The target was the DUF7674 domain-containing protein from Gemmatimonas aurantiaca.

Target sequence: MLTTAEVMSKLQSIAPGFGEYWNDPENLFRADDGSFTFHGMFVEFSHYVREEFELLDEATRVQLFQFAEECAAHRQRSDTELSNAVYTCFIENLTNEPISAQIRSYLGPKSLALFDAWDNPAGPDAA

Starting minibinder sequence: MMSKADIIKLIEKVLDELENYDMRNLAVFRKVQKAVKKLRNSSNNEKLEKAFRKVEKLKVKIYLGTFDDDELKEIIEEIIEILKEILEELKEE

Here is the predicted structure of the unmutated complex.
């Protein structure tokens, strides 16, 4: 079973630039005592990928989405919190973005299934 | 590409959703999230970025489901205040 600290360590190992985003004093997802949730972690990681994807090298892109696929597939007994955070707070957050089409080719099968279900180019029906 | 009039209309729609509907209804919340994302992506407005980040904070609290109504209300009111300020600026140009 992966802990929040272990997943954070792995994300920063794959993508060292995420450390700057995570340690930013304006980060909304780290509590004052330093604690955080899988959901908050993956929202902030989605923010990092959204901003930095085009600057990441190919190896980093492949590794981060492969790790996300492993986390999404992670289910031991009834523990689905990690996979839920990846689906709802990482993959879903990367839909309907300018970079979404580029990201699609890096997604593993579980991530891709969610991504394609939620990547709706129509958006809010107000325009 | 969104015109100024389109941006105003979308902000007004988002404000109506935030003021009149329960954000714990995921269908409603997702409409708000998509709309604010579209607004953020259509401009370089720092206030829209701030509103978008607060919508992301709201998402985490809604999905975890462990926080009281006052915390959700406070975040929602912060988003509303930012969007109203943007709306006033756009209408006064």
């Amino acid at each position: 079973m992966l802990t929040t600290a272990e997943v954070m360590s792995k994300l920063q190992s794959i993508a060292p630039g995420f450390g700057e985003y995570w340690n930013d004093p304006e980060n909304l997802f780290r509590a004052d005592d330093g604690s955080f949730t899988f959901h908050g972690m993956f929202v902030e990681f989605s923010h990092y990928v959204r901003e930095e994807f085009e600057l990441l090298d190919e190896a980093t892109r492949v590794q981060l989405f492969q790790f996300a696929e492993e986390c999404a597939a992670h289910r031991q007994r009834s523990d689905t919190e990690l996979s839920n955070a990846v689906y709802t707070c990482f993959i879903e957050n990367l839909t309907n973005e300018p970079i979404s089409a580029q990201i699609r080719s890096y997604l593993g099968p579980k991530s891709l299934a969610l991504f394609d279900a939620w990547d709706n180019p129509a958006g809010p029906d107000a325009a | 590409m969104m015109s100024k009039a389109d941006i105003i209309k979308l902000i007004e729609k988002v404000l109506d959703e935030l003021e009149n509907y329960d954000m714990r209804n995921l269908a409603v919340f997702r409409k708000v999230q998509k709309a604010v994302k579209k607004l953020r992506n259509s401009s370089n407005n720092e206030k829209l970025e701030k509103a978008f980040r607060k919508v992301e904070k709201l998402k985490v609290k809604i999905y975890l489901g462990t926080f009281d109504d006052d915390e959700l209300k406070e975040i929602i009111e912060e988003i509303i205040e930012i969007l109203k300020e943007i709306l006033e600026e756009l209408k006064e140009e």

All structures and binding effects here came from computation rather than measurement.

The first mutant, L10->V/K31->Y/R53->I, ranked far worse than the starting binder, which remained the incumbent. Binder R53 had formed a salt bridge with target E44 and rested against H47, whereas isoleucine reached only target L28. Binder F52 and E56 also lost their contacts with target R50. Positions 10 and 31 had no consistent target contact, so R53->I was the likeliest cause, though it was not isolated.

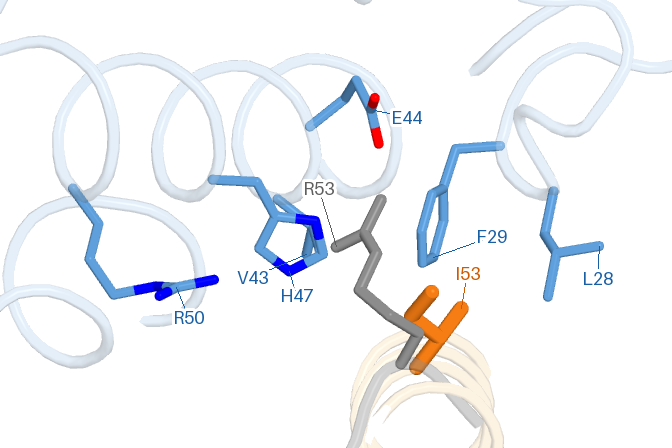
Binder change R53->I, with the old side chain in gray, the new one in orange, and target residues including L28, E44 and H47 in blue. The close-ups each come from a single predicted structure, whose polar contacts are dashed; the discussion ignores those that don't recur across predictions.

V60->W was predicted to diminish binding greatly. The binder's valine, on helix 3, had nestled among target F29, H39, G40 and V43. Tryptophan gained a hydrogen bond to target T37 but lost V43, and binder N41 lost its hydrogen bond to target E97. The large ring probably did not fit without shifting the binder.

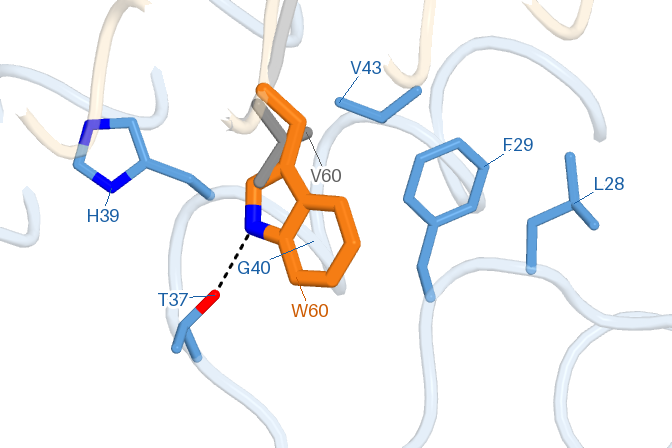
Binder change V60->W among target F29, T37, H39, G40 and V43.

With K31->V, predicted affinity was essentially unchanged, and the incumbent stayed. Neither side chain at this helix 2 position engaged the target consistently, which plausibly explained the indifference.

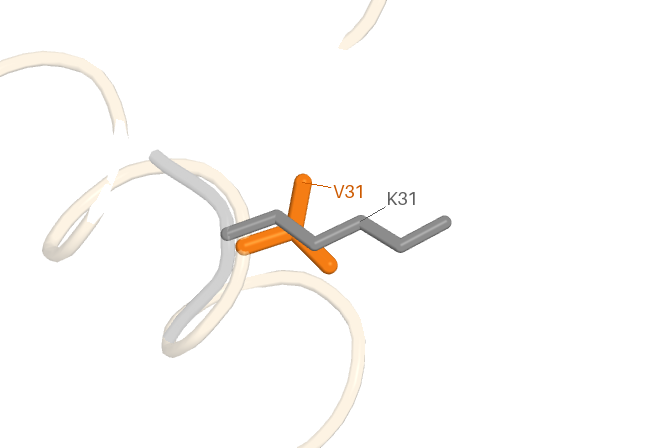
Binder change K31->V, with no target residue near enough to be drawn.

L64->F was expected to reduce affinity. Leucine had lain against target T37 and H39, while phenylalanine kept H39 and traded T37 for N84. A flat ring may have matched this surface less well than a branched aliphatic chain.

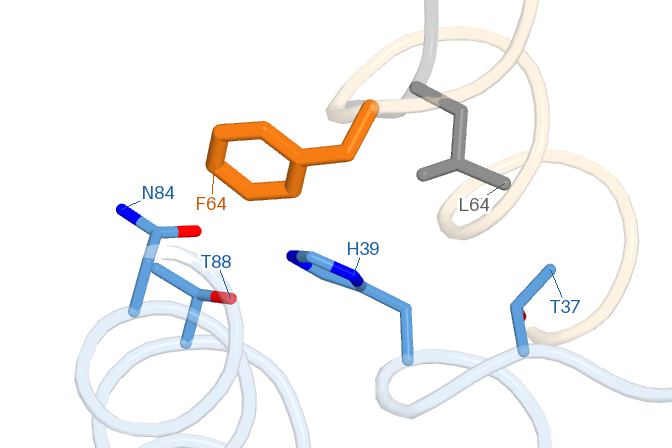
Binder change L64->F near target T37, H39 and N84.

Y63->L was predicted to boost binding, and this mutant became the incumbent. Tyrosine had leaned on target T88, but leucine met target H39, joining binder V60 and L64 around that residue. Binder R30 also came into contact with target E92. The smaller side chain likely completed a compact hydrophobic cluster on helix 3.

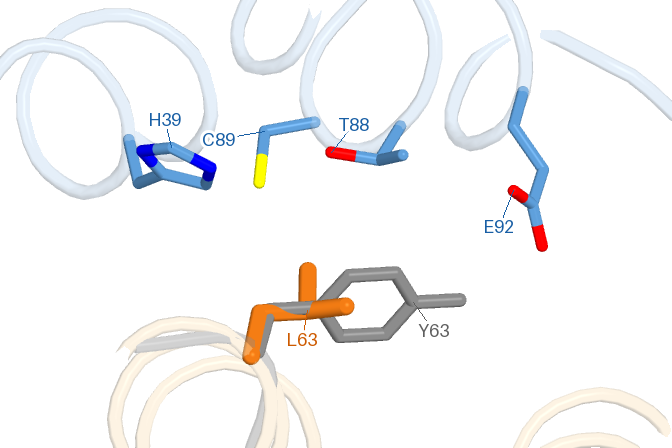
Binder change Y63->L near target H39, T88 and E92.

K59->M ranked far worse than the new incumbent. The binder's lysine had hydrogen-bonded to target N93 and the backbone of T88, and formed a salt bridge with E92. Methionine offered similar length without the charge or hydrogen-bond donor, suggesting that a polar anchor had been removed. The mutant could not be placed reliably on the target, so its contacts were unknown.

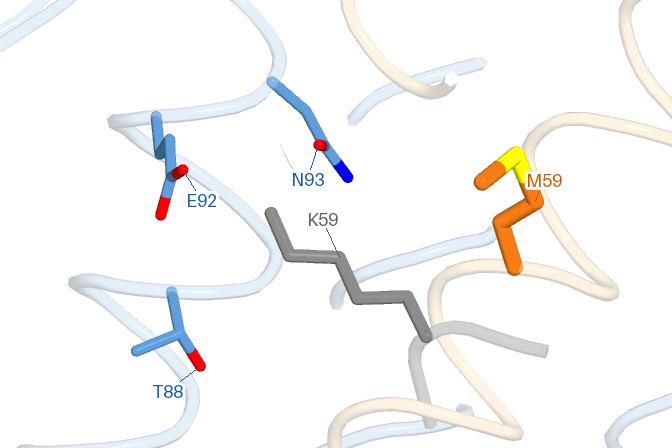
Binder change K59->M beside target T88, E92 and N93.

The mutant K54->R/K57->I/L63->E was expected to reduce affinity sharply. Position 54 only grazed target L28 with either residue, and I57 added L28 to an existing contact with target F29. Glutamate at 63 left target H39 for T88. Putting a charge into the hydrophobic cluster was a plausible cause, but the other changes could not be excluded.

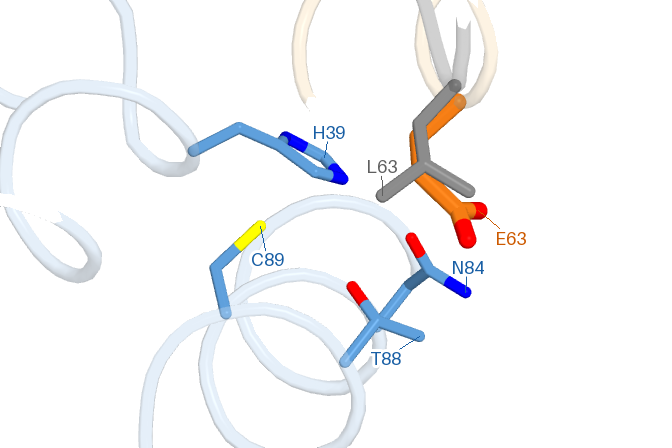
Binder change L63->E near target H39, N84 and T88.

For R30->L/Q33->H/K38->F, the prediction was diminished binding. Leucine at 30 stayed against target W118 but could not keep arginine's salt bridge to E92, and histidine at 33 lost the hydrogen bond to target N93. Binder F38 gained contacts with target G123 and P124, which apparently did not make up for the polar losses on helix 2.

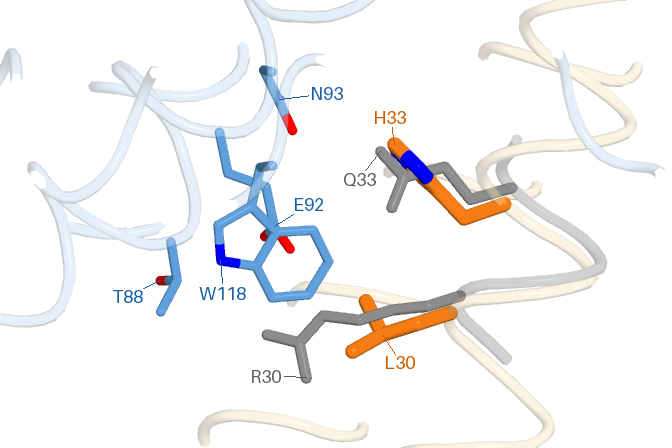
Binder changes R30->L/Q33->H near target E92, N93 and W118.

R40->Y/R53->M/L64->Q ranked far worse than the incumbent. Tyrosine at 40 gave up salt bridges to target E51 and E97, and methionine at 53 lost the one to target E44 while contacting F29 and H47. Glutamine at 64 kept leucine's neighbours and added a hydrogen bond to target T37. Binder E56 also lost its pairing with target R50. The loss of so much charge pairing may have mattered, but no single change could be blamed.

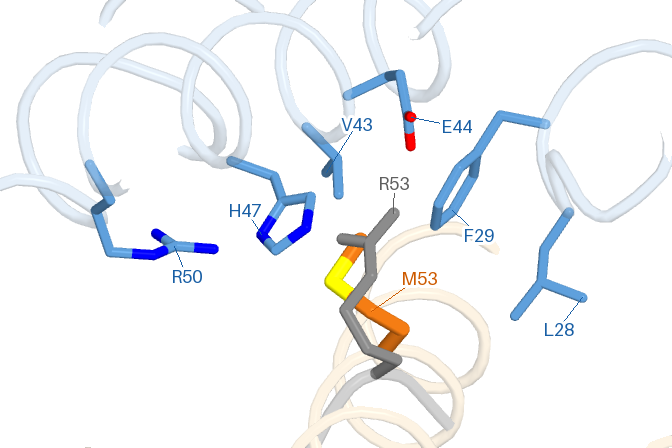
Binder change R53->M near target F29, E44 and H47.

A large drop in affinity was expected from R30->K/E49->S/L63->K. Lysine at 30 retained target W118 but not E92, and lysine at 63 moved from target H39 to T88. Serine removed binder E49's close approach to the similarly charged target E51. Any relief from that repulsion seemed outweighed by the losses, which included the hydrogen bond from binder Q33 to target N93.

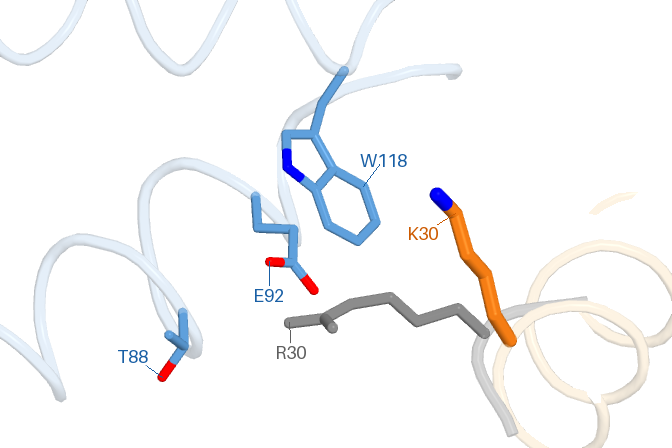
Binder change R30->K near target T88, E92 and W118.

K34->Q/F52->Y/R53->M was expected to enhance affinity, and it became the incumbent, carrying Y63->L with it. Glutamine at 34 hydrogen-bonded to target N96, which lysine had only brushed, while tyrosine at 52 had less contact with target R50 than phenylalanine had. Methionine at 53 stayed against target H47, giving up the E44 salt bridge but also removing a positive charge from beside R50.

Nearby contacts rearranged as well. Binder E49 replaced E56 as the partner of target R50, binder E56 replaced Q33 in bonding to target N93, and binder R30 reached the backbone of target N120. The gain could not be assigned to any one change, though it showed that the E44 salt bridge was dispensable in this setting.

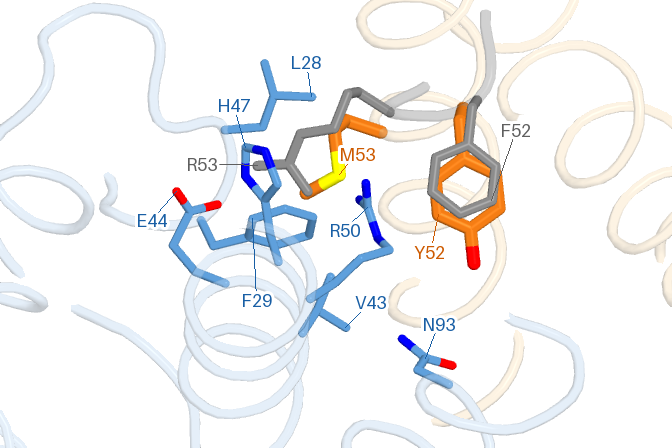
Binder changes F52->Y/R53->M near target E44, H47, R50 and N93.

Against this incumbent, R40->E ranked worse. The binder's arginine had paired with target E97 despite lying close to the positive R50. Glutamate paired with R50 instead, but sat near target E51, and binder E49 lost its own bridge to R50. The reversal thus appeared to exchange one repulsion for another while forfeiting the link to E97.

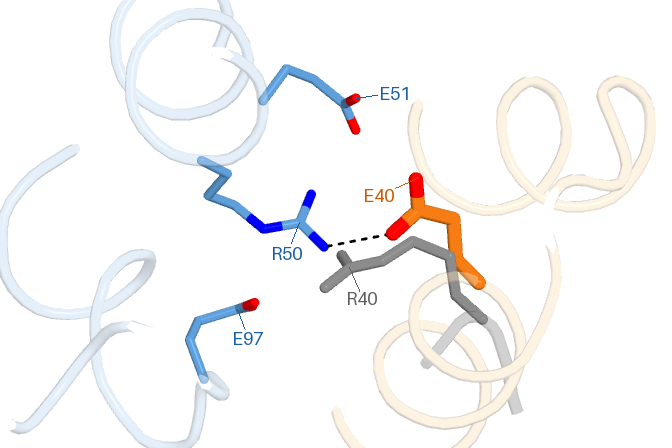
Binder change R40->E among target R50, E51 and E97.

K37->G was predicted to diminish binding. Lysine had hydrogen-bonded to the backbone of target N93 and T95, lain along N96 and E97, and formed a salt bridge with E97. Glycine kept none of this, and binder R30 also lost its bonds to target E92 and N120. Besides stripping these contacts, glycine may have made helix 2 less stable.

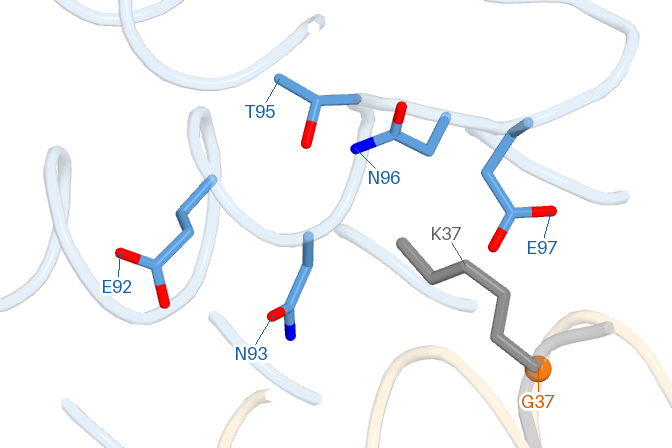
Binder change K37->G beside target N93, T95, N96 and E97.

R40->K ranked about level with the incumbent and was not carried forward. Lysine reproduced arginine's contact with target R50 and its salt bridge to E97. Taken with the glutamate result, this suggested that a long, positive side chain mattered more here than arginine's particular shape.

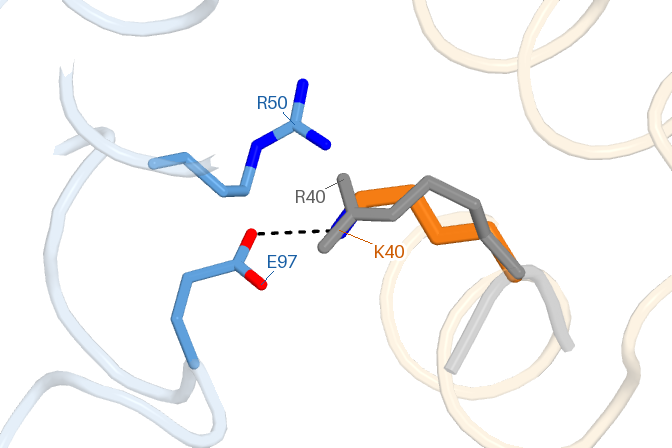
Binder change R40->K near target R50 and E97.

The combination R30->D/R40->V/L64->F was expected to reduce affinity greatly. Aspartate at 30 still touched target W118, but lost the salt bridge to E92 and the hydrogen bonds to the W118 and N120 backbone. Valine at 40 could not pair with target E97, and phenylalanine at 64 added target E81 to its neighbours. L64->F had already ranked worse alone, and the missing positive charges probably added to the cost.

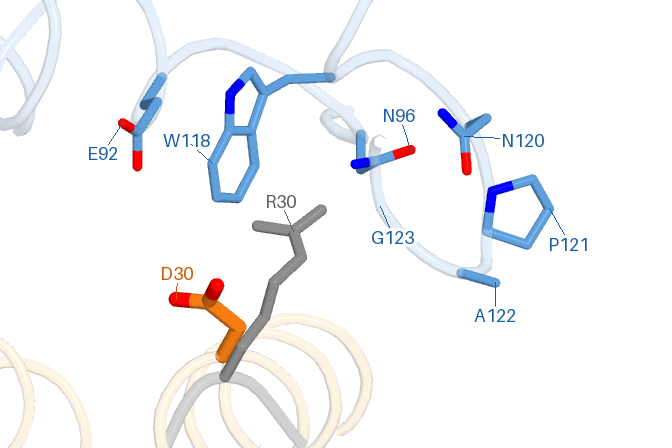
Binder change R30->D near target E92, W118 and N120.

R30->K/E49->K/L63->F ranked worse than the incumbent. Here lysine at 30 kept the salt bridge to target E92, though not arginine's backbone hydrogen bonds. Lysine at 49 lost the pairing with target R50, and phenylalanine at 63 contacted target T88 instead of H39, as tyrosine, glutamate and lysine had. Any of these losses could have contributed.

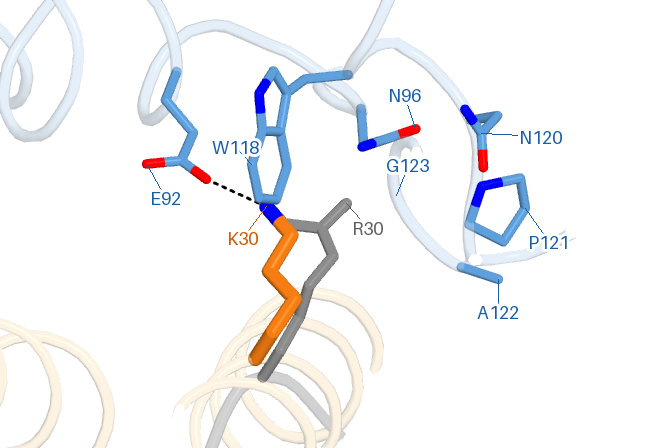
Binder change R30->K near target E92, N96, W118 and N120.

Much diminished binding was predicted for R30->L/E56->F/L64->V. Leucine at 30 kept only nonpolar contact with target W118. Phenylalanine at 56 lay against target F29, V43 and N93 without glutamate's hydrogen bond to N93, and binder K59 lost its bond to that residue too. Valine at 64 retained target T37 and H39. Added hydrophobic surface seemed a poor substitute for polar bonds, although the changes were not separated.

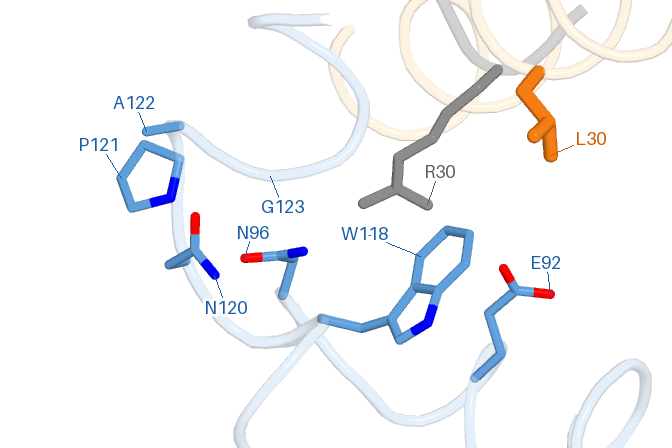
Binder change R30->L near target E92, W118 and N120.

K59->Q was expected to reduce affinity severely. Glutamine preserved lysine's hydrogen bonds to target N93 and the T88 backbone, so the local contacts did not explain the drop. Elsewhere, binder R30 and E56 lost hydrogen bonds to target N120 and N93, respectively. Because methionine had also fared badly, the positive charge near target E92 may have been important, even though that salt bridge appeared in only some models.

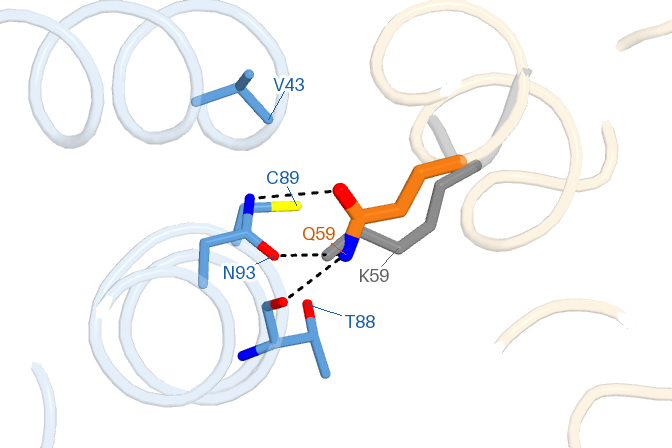
Binder change K59->Q near target T88, C89 and N93.

The best design overall carried K34->Q/F52->Y/R53->M/Y63->L. It ranked far better than the starting binder, and its interface was predicted with confidence.

Final binder sequence: MMSKADIIKLIEKVLDELENYDMRNLAVFRKVQQAVKKLRNSSNNEKLEKAYMKVEKLKVKILLGTFDDDELKEIIEEIIEILKEILEELKEE

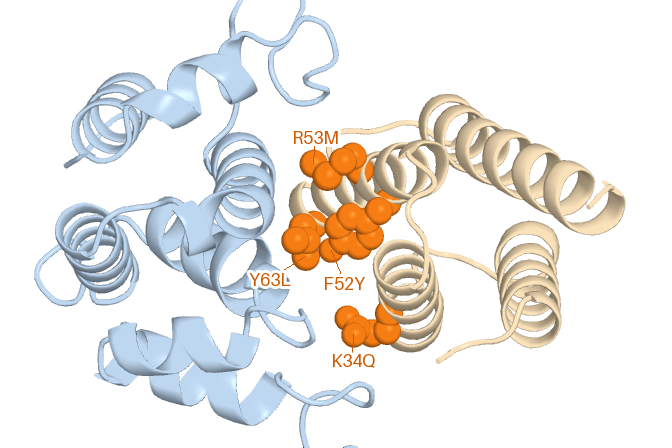
The whole final complex, with the target in pale blue, the binder in pale orange, and side chains that differ from the start as orange spheres.

The predictions favored a binder with compact hydrophobic side chains on helix 3 around target H39: valine at 60 and leucines at 63 and 64. An aromatic residue ranked worse at each of these positions in a single-change comparison. They also favored positive side chains facing the target stretch from T88 to E97, with lysine at 59 above all, lysine at 37, and either arginine or lysine at 40. Arginine at 30, linking target E92 with W118 and N120, looked worth keeping, though it was only ever replaced alongside other changes.

Support likewise came only from combined changes for binder Q34 at target N96, binder M53 at target H47, and the binder's acidic E49 and E56 at target R50 and N93. Binder Y52 came with the improvement but made little contact, and position 31 tolerated valine. The predictions argued against bulky rings around target H39, a neutral residue at binder position 59, glycine at 37 and an acid at 40, and more tentatively against a charge at 63 or trading polar bonds for extra hydrophobic contact.